# Fitting a helical minibinder to a plant Hsp90

The site posed a problem of mixed chemistry. Its helices carried aliphatic and aromatic side chains among lysines and aspartates, so a binder had to cover nonpolar surface without stranding charged groups away from water. The target was heat shock protein 90 (Hsp90) from the flowering-plant group Mesangiospermae, possibly a single domain of it, and the binder was a 64-residue miniprotein.

Target sequence: MIKRLVRKTFDMIQDIAESENKEDYKKFWENFGKLLKLGCIEDSGNHKRLTPLLRFHSSKSGDDLISLDQYVENMGEKQNAIYYLATDNLQSAKTARLLEKLLQKDIEVLYLVEPIDEVAIQNLQTYKEKKFVDISKEDLELG

Starting binder: SKEEIRRLIREAEEDLRAMGLLAEMFRMMAENGIDSPEIRERRGEFSRAREAAEALLRQLRANQ

Computed backbone of the complex, before any changes:
Amino acid sequence: MIKRLVRKTFDMIQDIAESENKEDYKKFWENFGKLLKLGCIEDSGNHKRLTPLLRFHSSKSGDDLISLDQYVENMGEKQNAIYYLATDNLQSAKTARLLEKLLQKDIEVLYLVEPIDEVAIQNLQTYKEKKFVDISKEDLELG
Amino acid sequence: SKEEIRRLIREAEEDLRAMGLLAEMFRMMAENGIDSPEIRERRGEFSRAREAAEALLRQLRANQ
């Protein structure tokens, strides 16, 4: 009974997150995103239900936020990984050039603006069978 | 059995952790004006279920 109520409640929050009124979820995310990320890190039993609620800035989103589902839906067939960058690494000229190359290939890059974002992504390891790739690392394959 | 009581304790603790996270989400939604009648009803159901789970956990620990 309790597990069913928990599931129903996550489903309701997911419906709010997917609603046409994106301003409601943006306000929620701005205030509570850390709590959701901590839940993904600390609560292995519920991380699959929390992960779709996460939002990120990206190279294509401007001031808006995107979900991992939106990222995966926009991936081309040639793309096999979810690319991300901790934004403090833009100081490196090598990282800036690689970001520009990815953007020229129309590959979306998630921007991680807080340290906890990186911990949450590393704890996830994959999303819908796509692995996460840090573009600041050497030997990056674009394929 | 003693093993079954310990299993039930672990399950209740996991449930309460998830419910604690969701209770905070409901509170913060209300503080930010996201508080429809459906959300309020769900929050009420959750609060009652959380209290019941806490009471059950106290009973299980007392009979350990």
């Amino acid at each position: 009974m309790i597990k069913r109520l928990v599931r129903k409640t996550f489903d309701m929050i997911q419906d709010i997150a997917e609603s046409e009124n994106k301003e409601d979820y943006k306000k929620f995310w701005e205030n509570f995103g850390k709590l959701l990320k901590l839940g993904c890190i600390e609560d292995s039993g519920n991380h699959k239900r929390l992960t779709p609620l996460l939002r990120f800035h990206s190279s294509k989103s401007g001031d808006d936020l995107i979900s991992l589902d939106q990222y995966v839906e926009n991936m081309g067939e040639k793309q096999n990984a979810i690319y991300y960058l901790a934004t403090d690494n833009l100081q490196s000229a090598k990282t800036a050039r690689l970001l520009e190359k990815l953007l020229q290939k129309d590959i979306e890059v998630l921007y991680l603006v807080e340290p906890i974002d990186e911990v949450a992504i590393q704890n996830l390891q994959t999303y819908k069978e796509k692995k996460f790739v840090d573009i600041s690392k050497e030997d990056l394959e674009l394929g | 059995s003693k093993e079954e009581i310990r299993r039930l304790i672990r399950e209740a603790e996991e449930d309460l952790r998830a419910m604690g996270l969701l209770a905070e989400m409901f509170r913060m939604m209300a503080e930010n004006g996201i508080d429809s009648p459906e959300i309020r009803e769900r929050r009420g159901e959750f609060s009652r279920a959380r209290e019941a789970a806490e009471a059950l956990l106290r009973q299980l620990r007392a009979n350990q």

None of these binders was made or assayed, and all structures and effects on binding were predictions. Each mutant was built from the incumbent, the best design up to that point, and compared with it.

## The binder's helices and connecting loop

N32Y, at the end of the binder's first helix, left predicted binding about the same. A small amide became a large aromatic side chain that could still form hydrogen bonds. Neither the starting design nor the mutant had a reliable placement on the target, so no contacts could be assigned, and the edit was dropped.

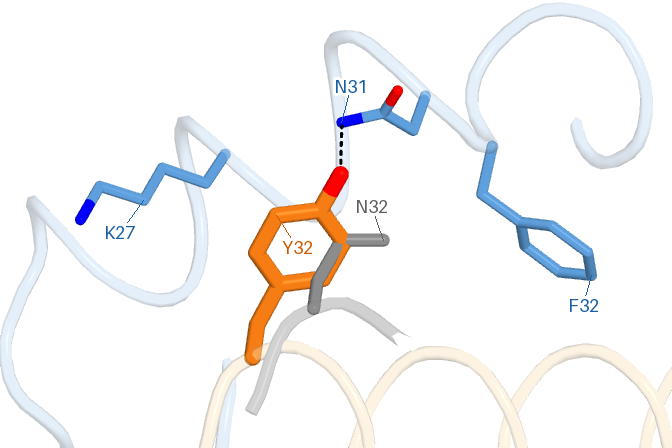
Binder edit N32Y with target K27, N31 and F32, showing the old side chain in gray, the new one in orange and target residues in blue. In every panel, a dashed line is a polar contact in that particular model; the text follows the consensus of the predictions, so the two can differ.

F26Y/F46L was predicted to bind worse. It added a hydroxyl to a ring on the first helix and replaced a ring on the second with a smaller, branched side chain. The docking remained uncertain, and the loss could not be assigned to either edit.

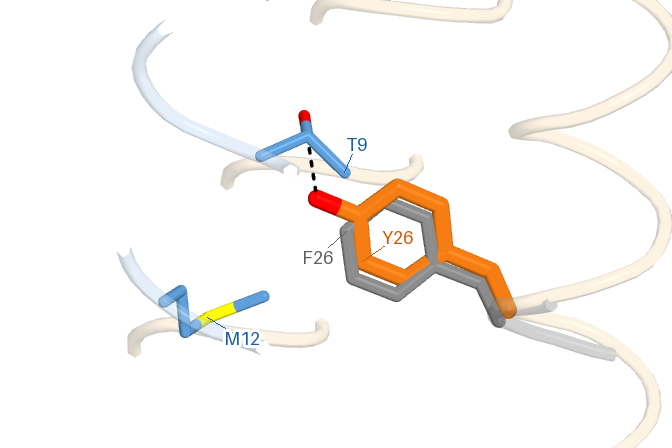
Binder edit F26Y with target T9 and M12.

With A18I/L21M, the modelled interaction hardly changed. The first helix gained bulk at position 18 and a more flexible nonpolar chain at 21, but the binder still had no well-defined position. Neither edit was kept.

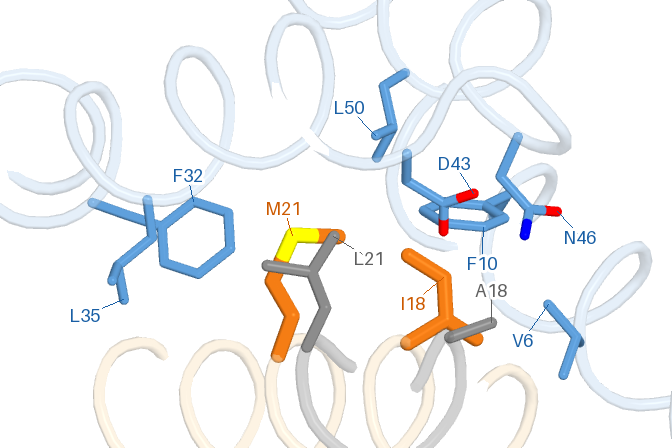
Binder edits A18I/L21M with target residues including V6, F10, F32 and L50.

L22Y/M29I gave a predicted loss. Both edits lay on the first helix, where leucine became a bulkier phenol and methionine a stiffer, β-branched residue. Either might have fitted poorly, but there were no dependable contacts to check.

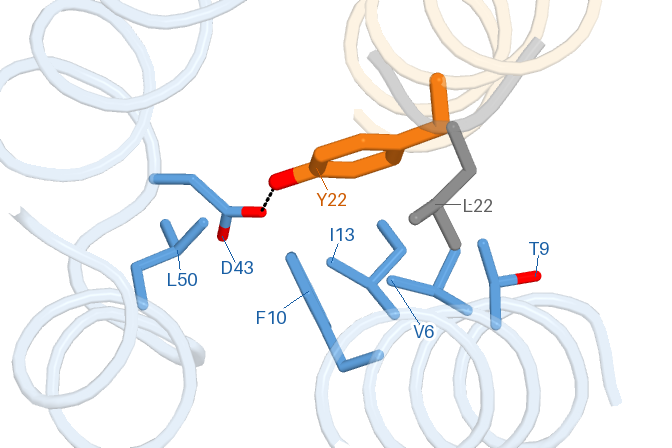
Binder edit L22Y among target residues including V6, T9, F10 and I13.

Predicted binding was weaker for L21V/R42K. The mutant shortened a nonpolar side chain on the first helix and traded guanidinium for an amine on the second, keeping the positive charge. Both were conservative changes, and the uncertain structure left their cost unexplained.

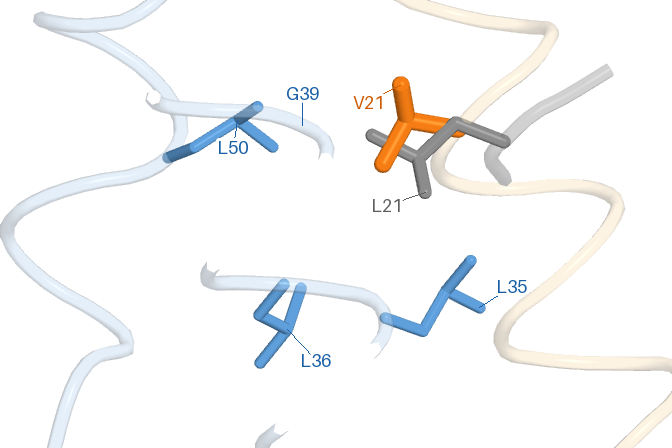
Binder edit L21V with target L35, L36, G39 and L50.

M29A/I34Y was expected to reduce affinity. It removed most of a side chain from the first helix and put an aromatic ring in the loop. Lost nonpolar surface and a crowded loop were both conceivable causes, though neither could be verified.

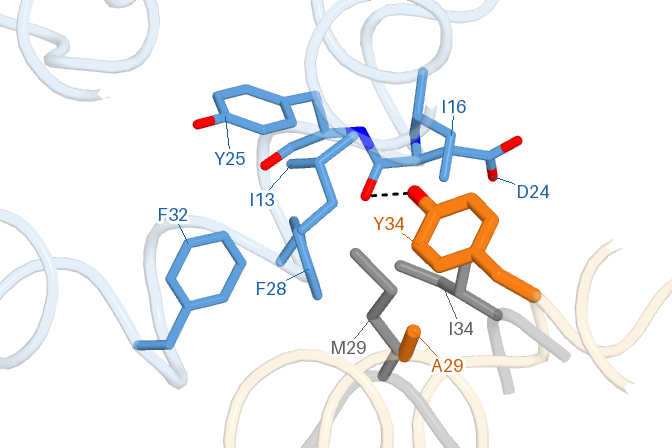
Binder edits M29A/I34Y with target residues including I16, D24, Y25 and F28.

D15M/F26M made little difference to predicted binding. Methionine replaced both an acid and an aromatic residue on the first helix. The complex stayed poorly defined, and two neutral edits could not be distinguished from two that cancelled. The starting design remained the incumbent.

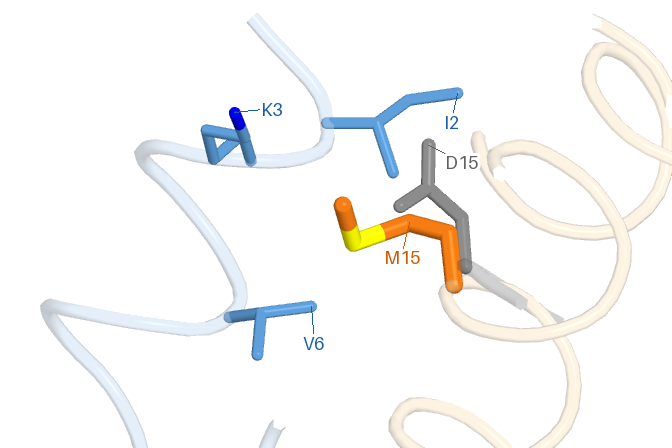
Binder edit D15M with target I2, K3 and V6.

The modelled interaction got weaker with L22Q, which placed a polar amide in a nonpolar stretch of the first helix. An amide is costly to bury without hydrogen-bond partners, but the model was too uncertain to show whether that applied here.

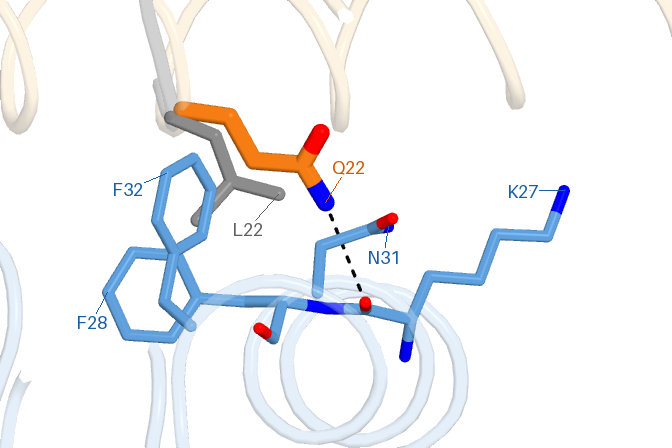
Binder edit L22Q, with the old binder laid onto the new pose, beside target K27, F28, N31 and F32.

D15E/I34V was predicted to bind worse. The acid on the first helix grew by one carbon and the nonpolar loop residue shrank by one. Charge was preserved, which suggested an effect of length or shape, although no trustworthy contacts supported this.

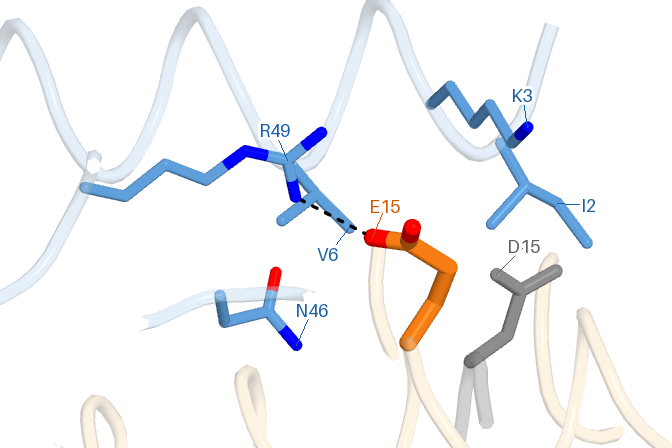
Binder edit D15E with target I2, K3, V6, N46 and R49.

## Individual side chains in the loop and first helix

For I34R, predicted binding was weaker. A compact hydrocarbon in the binder's loop became a long, positively charged side chain. The position may have preferred nonpolar character, but the binder's placement was too doubtful to tell.

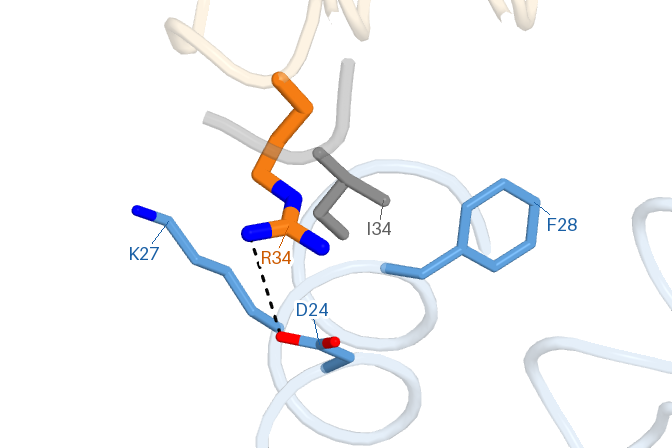
Binder edit I34R with target D24, K27 and F28.

A18H was expected to leave affinity roughly unchanged. Replacing a methyl group on the first helix with a polar ring did not settle the binder onto the target, and the edit was set aside. Like the earlier isoleucine, it gave no sign that extra bulk here was useful.

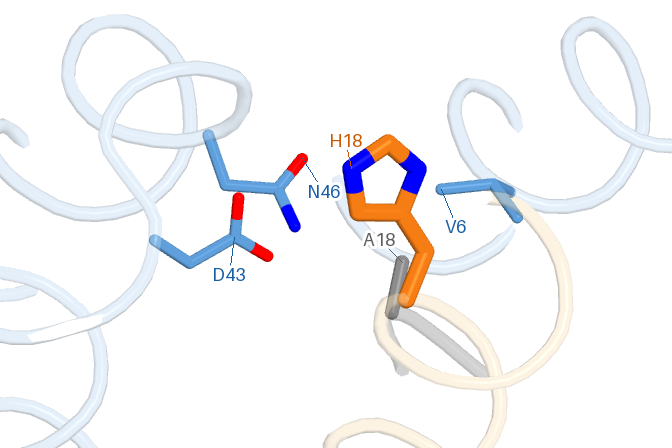
Binder edit A18H with target V6, D43 and N46.

M29F produced no clear predicted gain or loss. Phenylalanine kept this late turn of the first helix nonpolar while exchanging a flexible chain for a rigid ring. The docking was still unresolved, and methionine stayed.

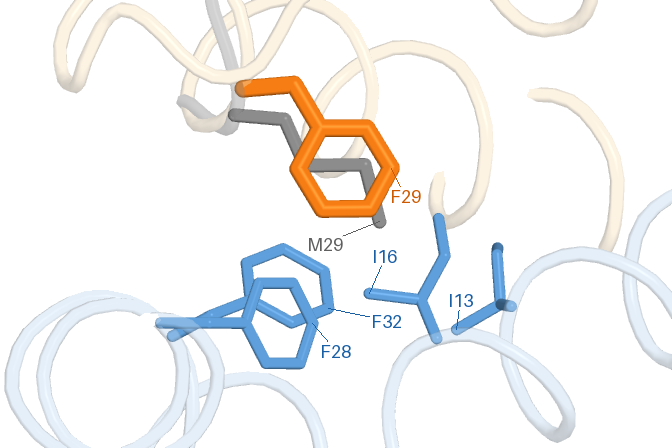
Binder edit M29F with target I13, I16, F28 and F32.

M29Y weakened the modelled interaction. Tyrosine differs from the tolerated phenylalanine only by a hydroxyl, so that group's polarity or added length was the likely cause. This inference rested on the two outcomes, as neither mutant offered reliable contacts.

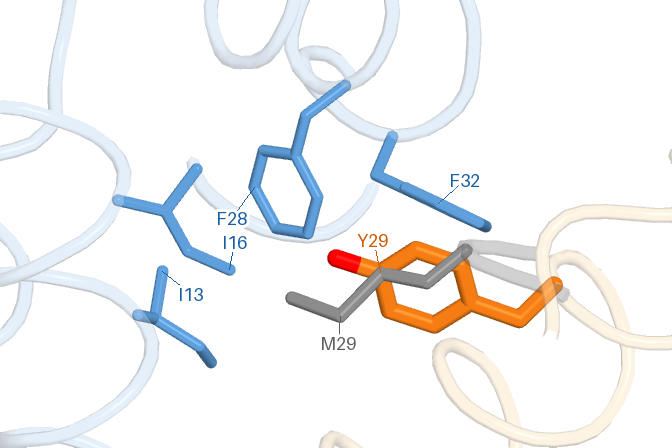
Binder edit M29Y with target I13, I16, F28 and F32.

D15Y was expected to reduce affinity. It replaced a short, negatively charged side chain on the first helix with a large neutral ring. Without a credible docking geometry, the effects of charge and size could not be separated. The incumbent was still the starting design.

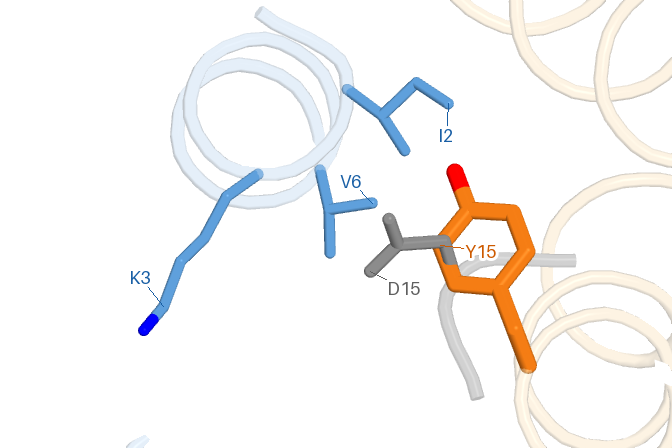
Binder edit D15Y with target I2, K3 and V6.

## The target's aromatic patch

M28F/N32L was predicted to bind better and became the incumbent. The old methionine and asparagine had no assignable contacts, but the mutant took up a well-defined position, with the end of its first helix against the target. Binder F28 rested on target N31 and F32, while binder L32 lay against target K27, F28 and N31.

A ring and a leucine plausibly suited the target's phenylalanines, and leucine could also cover the hydrocarbon stem of the lysine. Leucine generally favors a helix more than asparagine does, which may have helped too. Neither edit was tried alone, so the credit belonged to the pair.

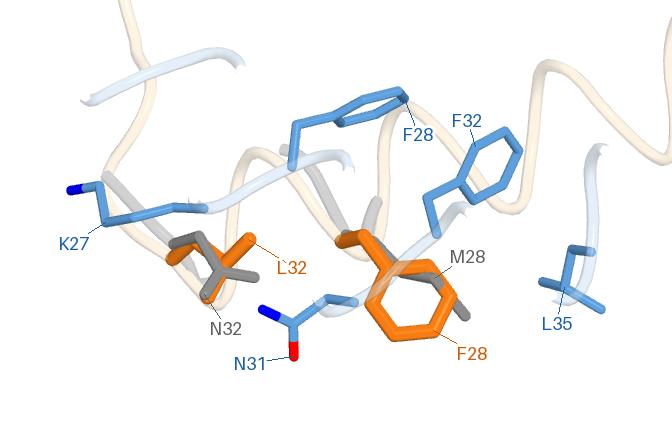
Binder edits M28F/N32L with target K27, F28, N31, F32 and L35.

## The target's N-terminal helix

D15Q brought a predicted loss and was discarded. In the incumbent, binder D15 touched target I2 and formed a salt bridge with target K3. With neutral glutamine, the binder could no longer be placed reliably, suggesting that the charge pair helped hold the first helix in register.

The D15Y result agreed with that reading, while the paired edits were less clear. Glutamate had kept the charge in a mutant predicted to bind worse, and methionine had removed it with little net effect. All of those earlier mutants, however, came from a design with no established salt bridge to lose.

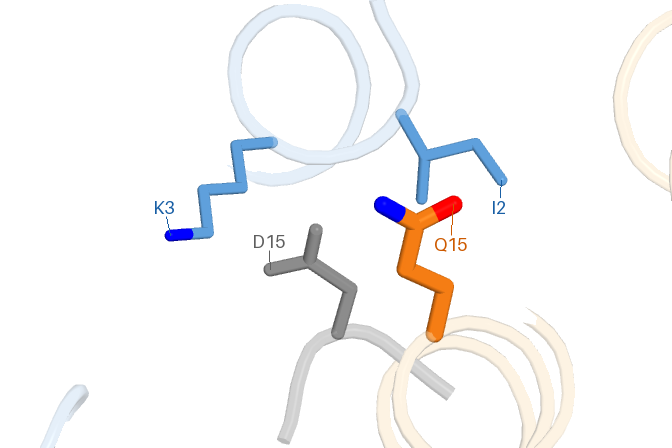
Binder edit D15Q with target I2 and K3.

F46L made predicted binding much stronger and was carried forward. On the binder's second helix, phenylalanine had only grazed target L5, whereas leucine fitted against it. Elsewhere, binder A18 met target V6, binder F26 met target I13, and binder R42 formed a hydrogen bond to the backbone of target K8. Binder L21 lost contact with target L35, as did binder E38 with target M12.

The spread of these changes suggested that the smaller side chain let both binder helices settle against the target's N-terminal helix. The same edit had been part of a predicted loss in F26Y/F46L. That mutant both carried the tyrosine and lacked M28F/N32L, so either difference could have accounted for the contrast.

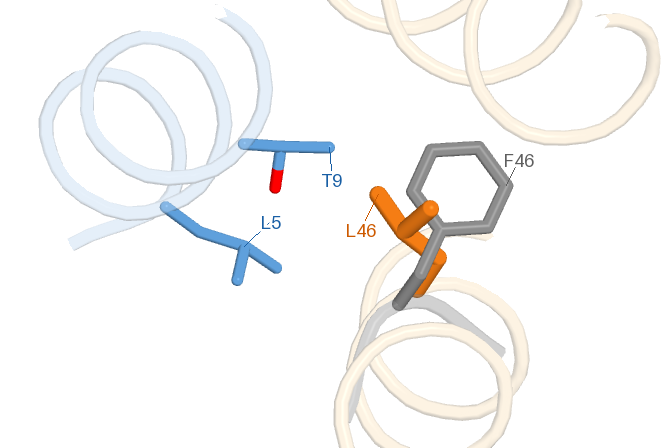
Binder edit F46L with target L5 and T9.

L22A was expected to enhance affinity and joined the incumbent. From the first helix, leucine had reached target V6, T9 and F10, of which alanine retained only F10. New contacts appeared at a target loop, however. Binder E14 lay against target G45 and made a backbone hydrogen bond with target N46, and binder R17 leaned on target D43.

Leucine may have acted as a spacer whose removal let the helix approach that loop. A preference for a small residue also fitted the predicted losses with glutamine and, less directly, with tyrosine in L22Y/M29I.

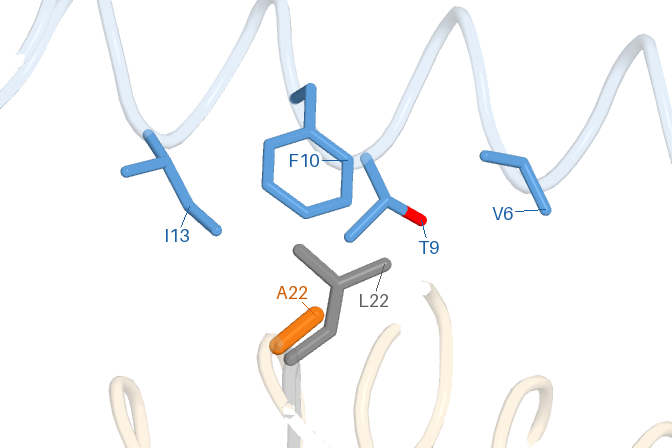
Binder edit L22A with target V6, T9, F10 and I13.

## The whole interface

The best design was L22A/M28F/N32L/F46L. It had a confidently modelled interface and was predicted to bind far better than the starting design.

Final binder: SKEEIRRLIREAEEDLRAMGLAAEMFRFMAELGIDSPEIRERRGELSRAREAAEALLRQLRANQ

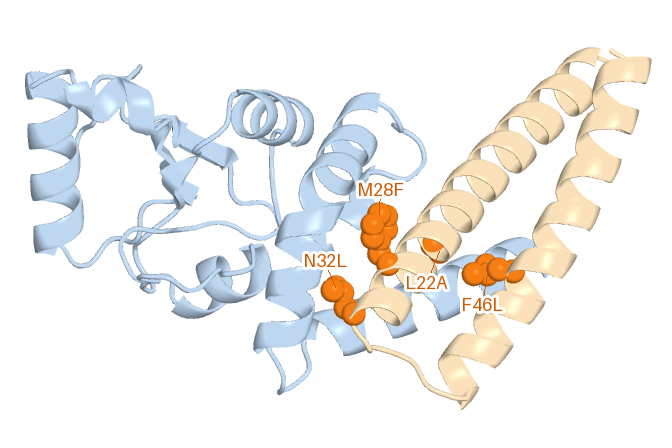
The whole final complex, with the target in pale blue, the binder in pale orange and side chains that differ from the start as orange spheres.

The predictions favored a nonpolar face along the binder's first helix. Phenylalanine at 28 and leucine at 32, supported as a pair, covered target K27, F28 and F32 in the final model. Binder M25 sat among target I13, F28, F32, L36 and L53, and binder M19, L21, F26 and M29 extended that surface. M19 and M25 were never edited, so their roles were inferred from contacts alone.

Against the target's N-terminal helix, the predictions favored smaller nonpolar side chains: alanine at binder position 22 and, above all, leucine at 46, which finally touched target L5 and T9. Polar contacts bordered this core, with salt bridges from binder D15 to target K3 and from binder R17 to target D43, and a hydrogen bond from binder R42 to the backbone of target K8.

The predictions argued against glutamine or tyrosine at binder position 15, glutamine or leucine-sized bulk at 22, tyrosine at 29 and arginine at 34, although most of these were tried before the binder had a defined placement. Overall, they favored a nonpolar core sized to let the helices sit closely, with complementary charges at its edge.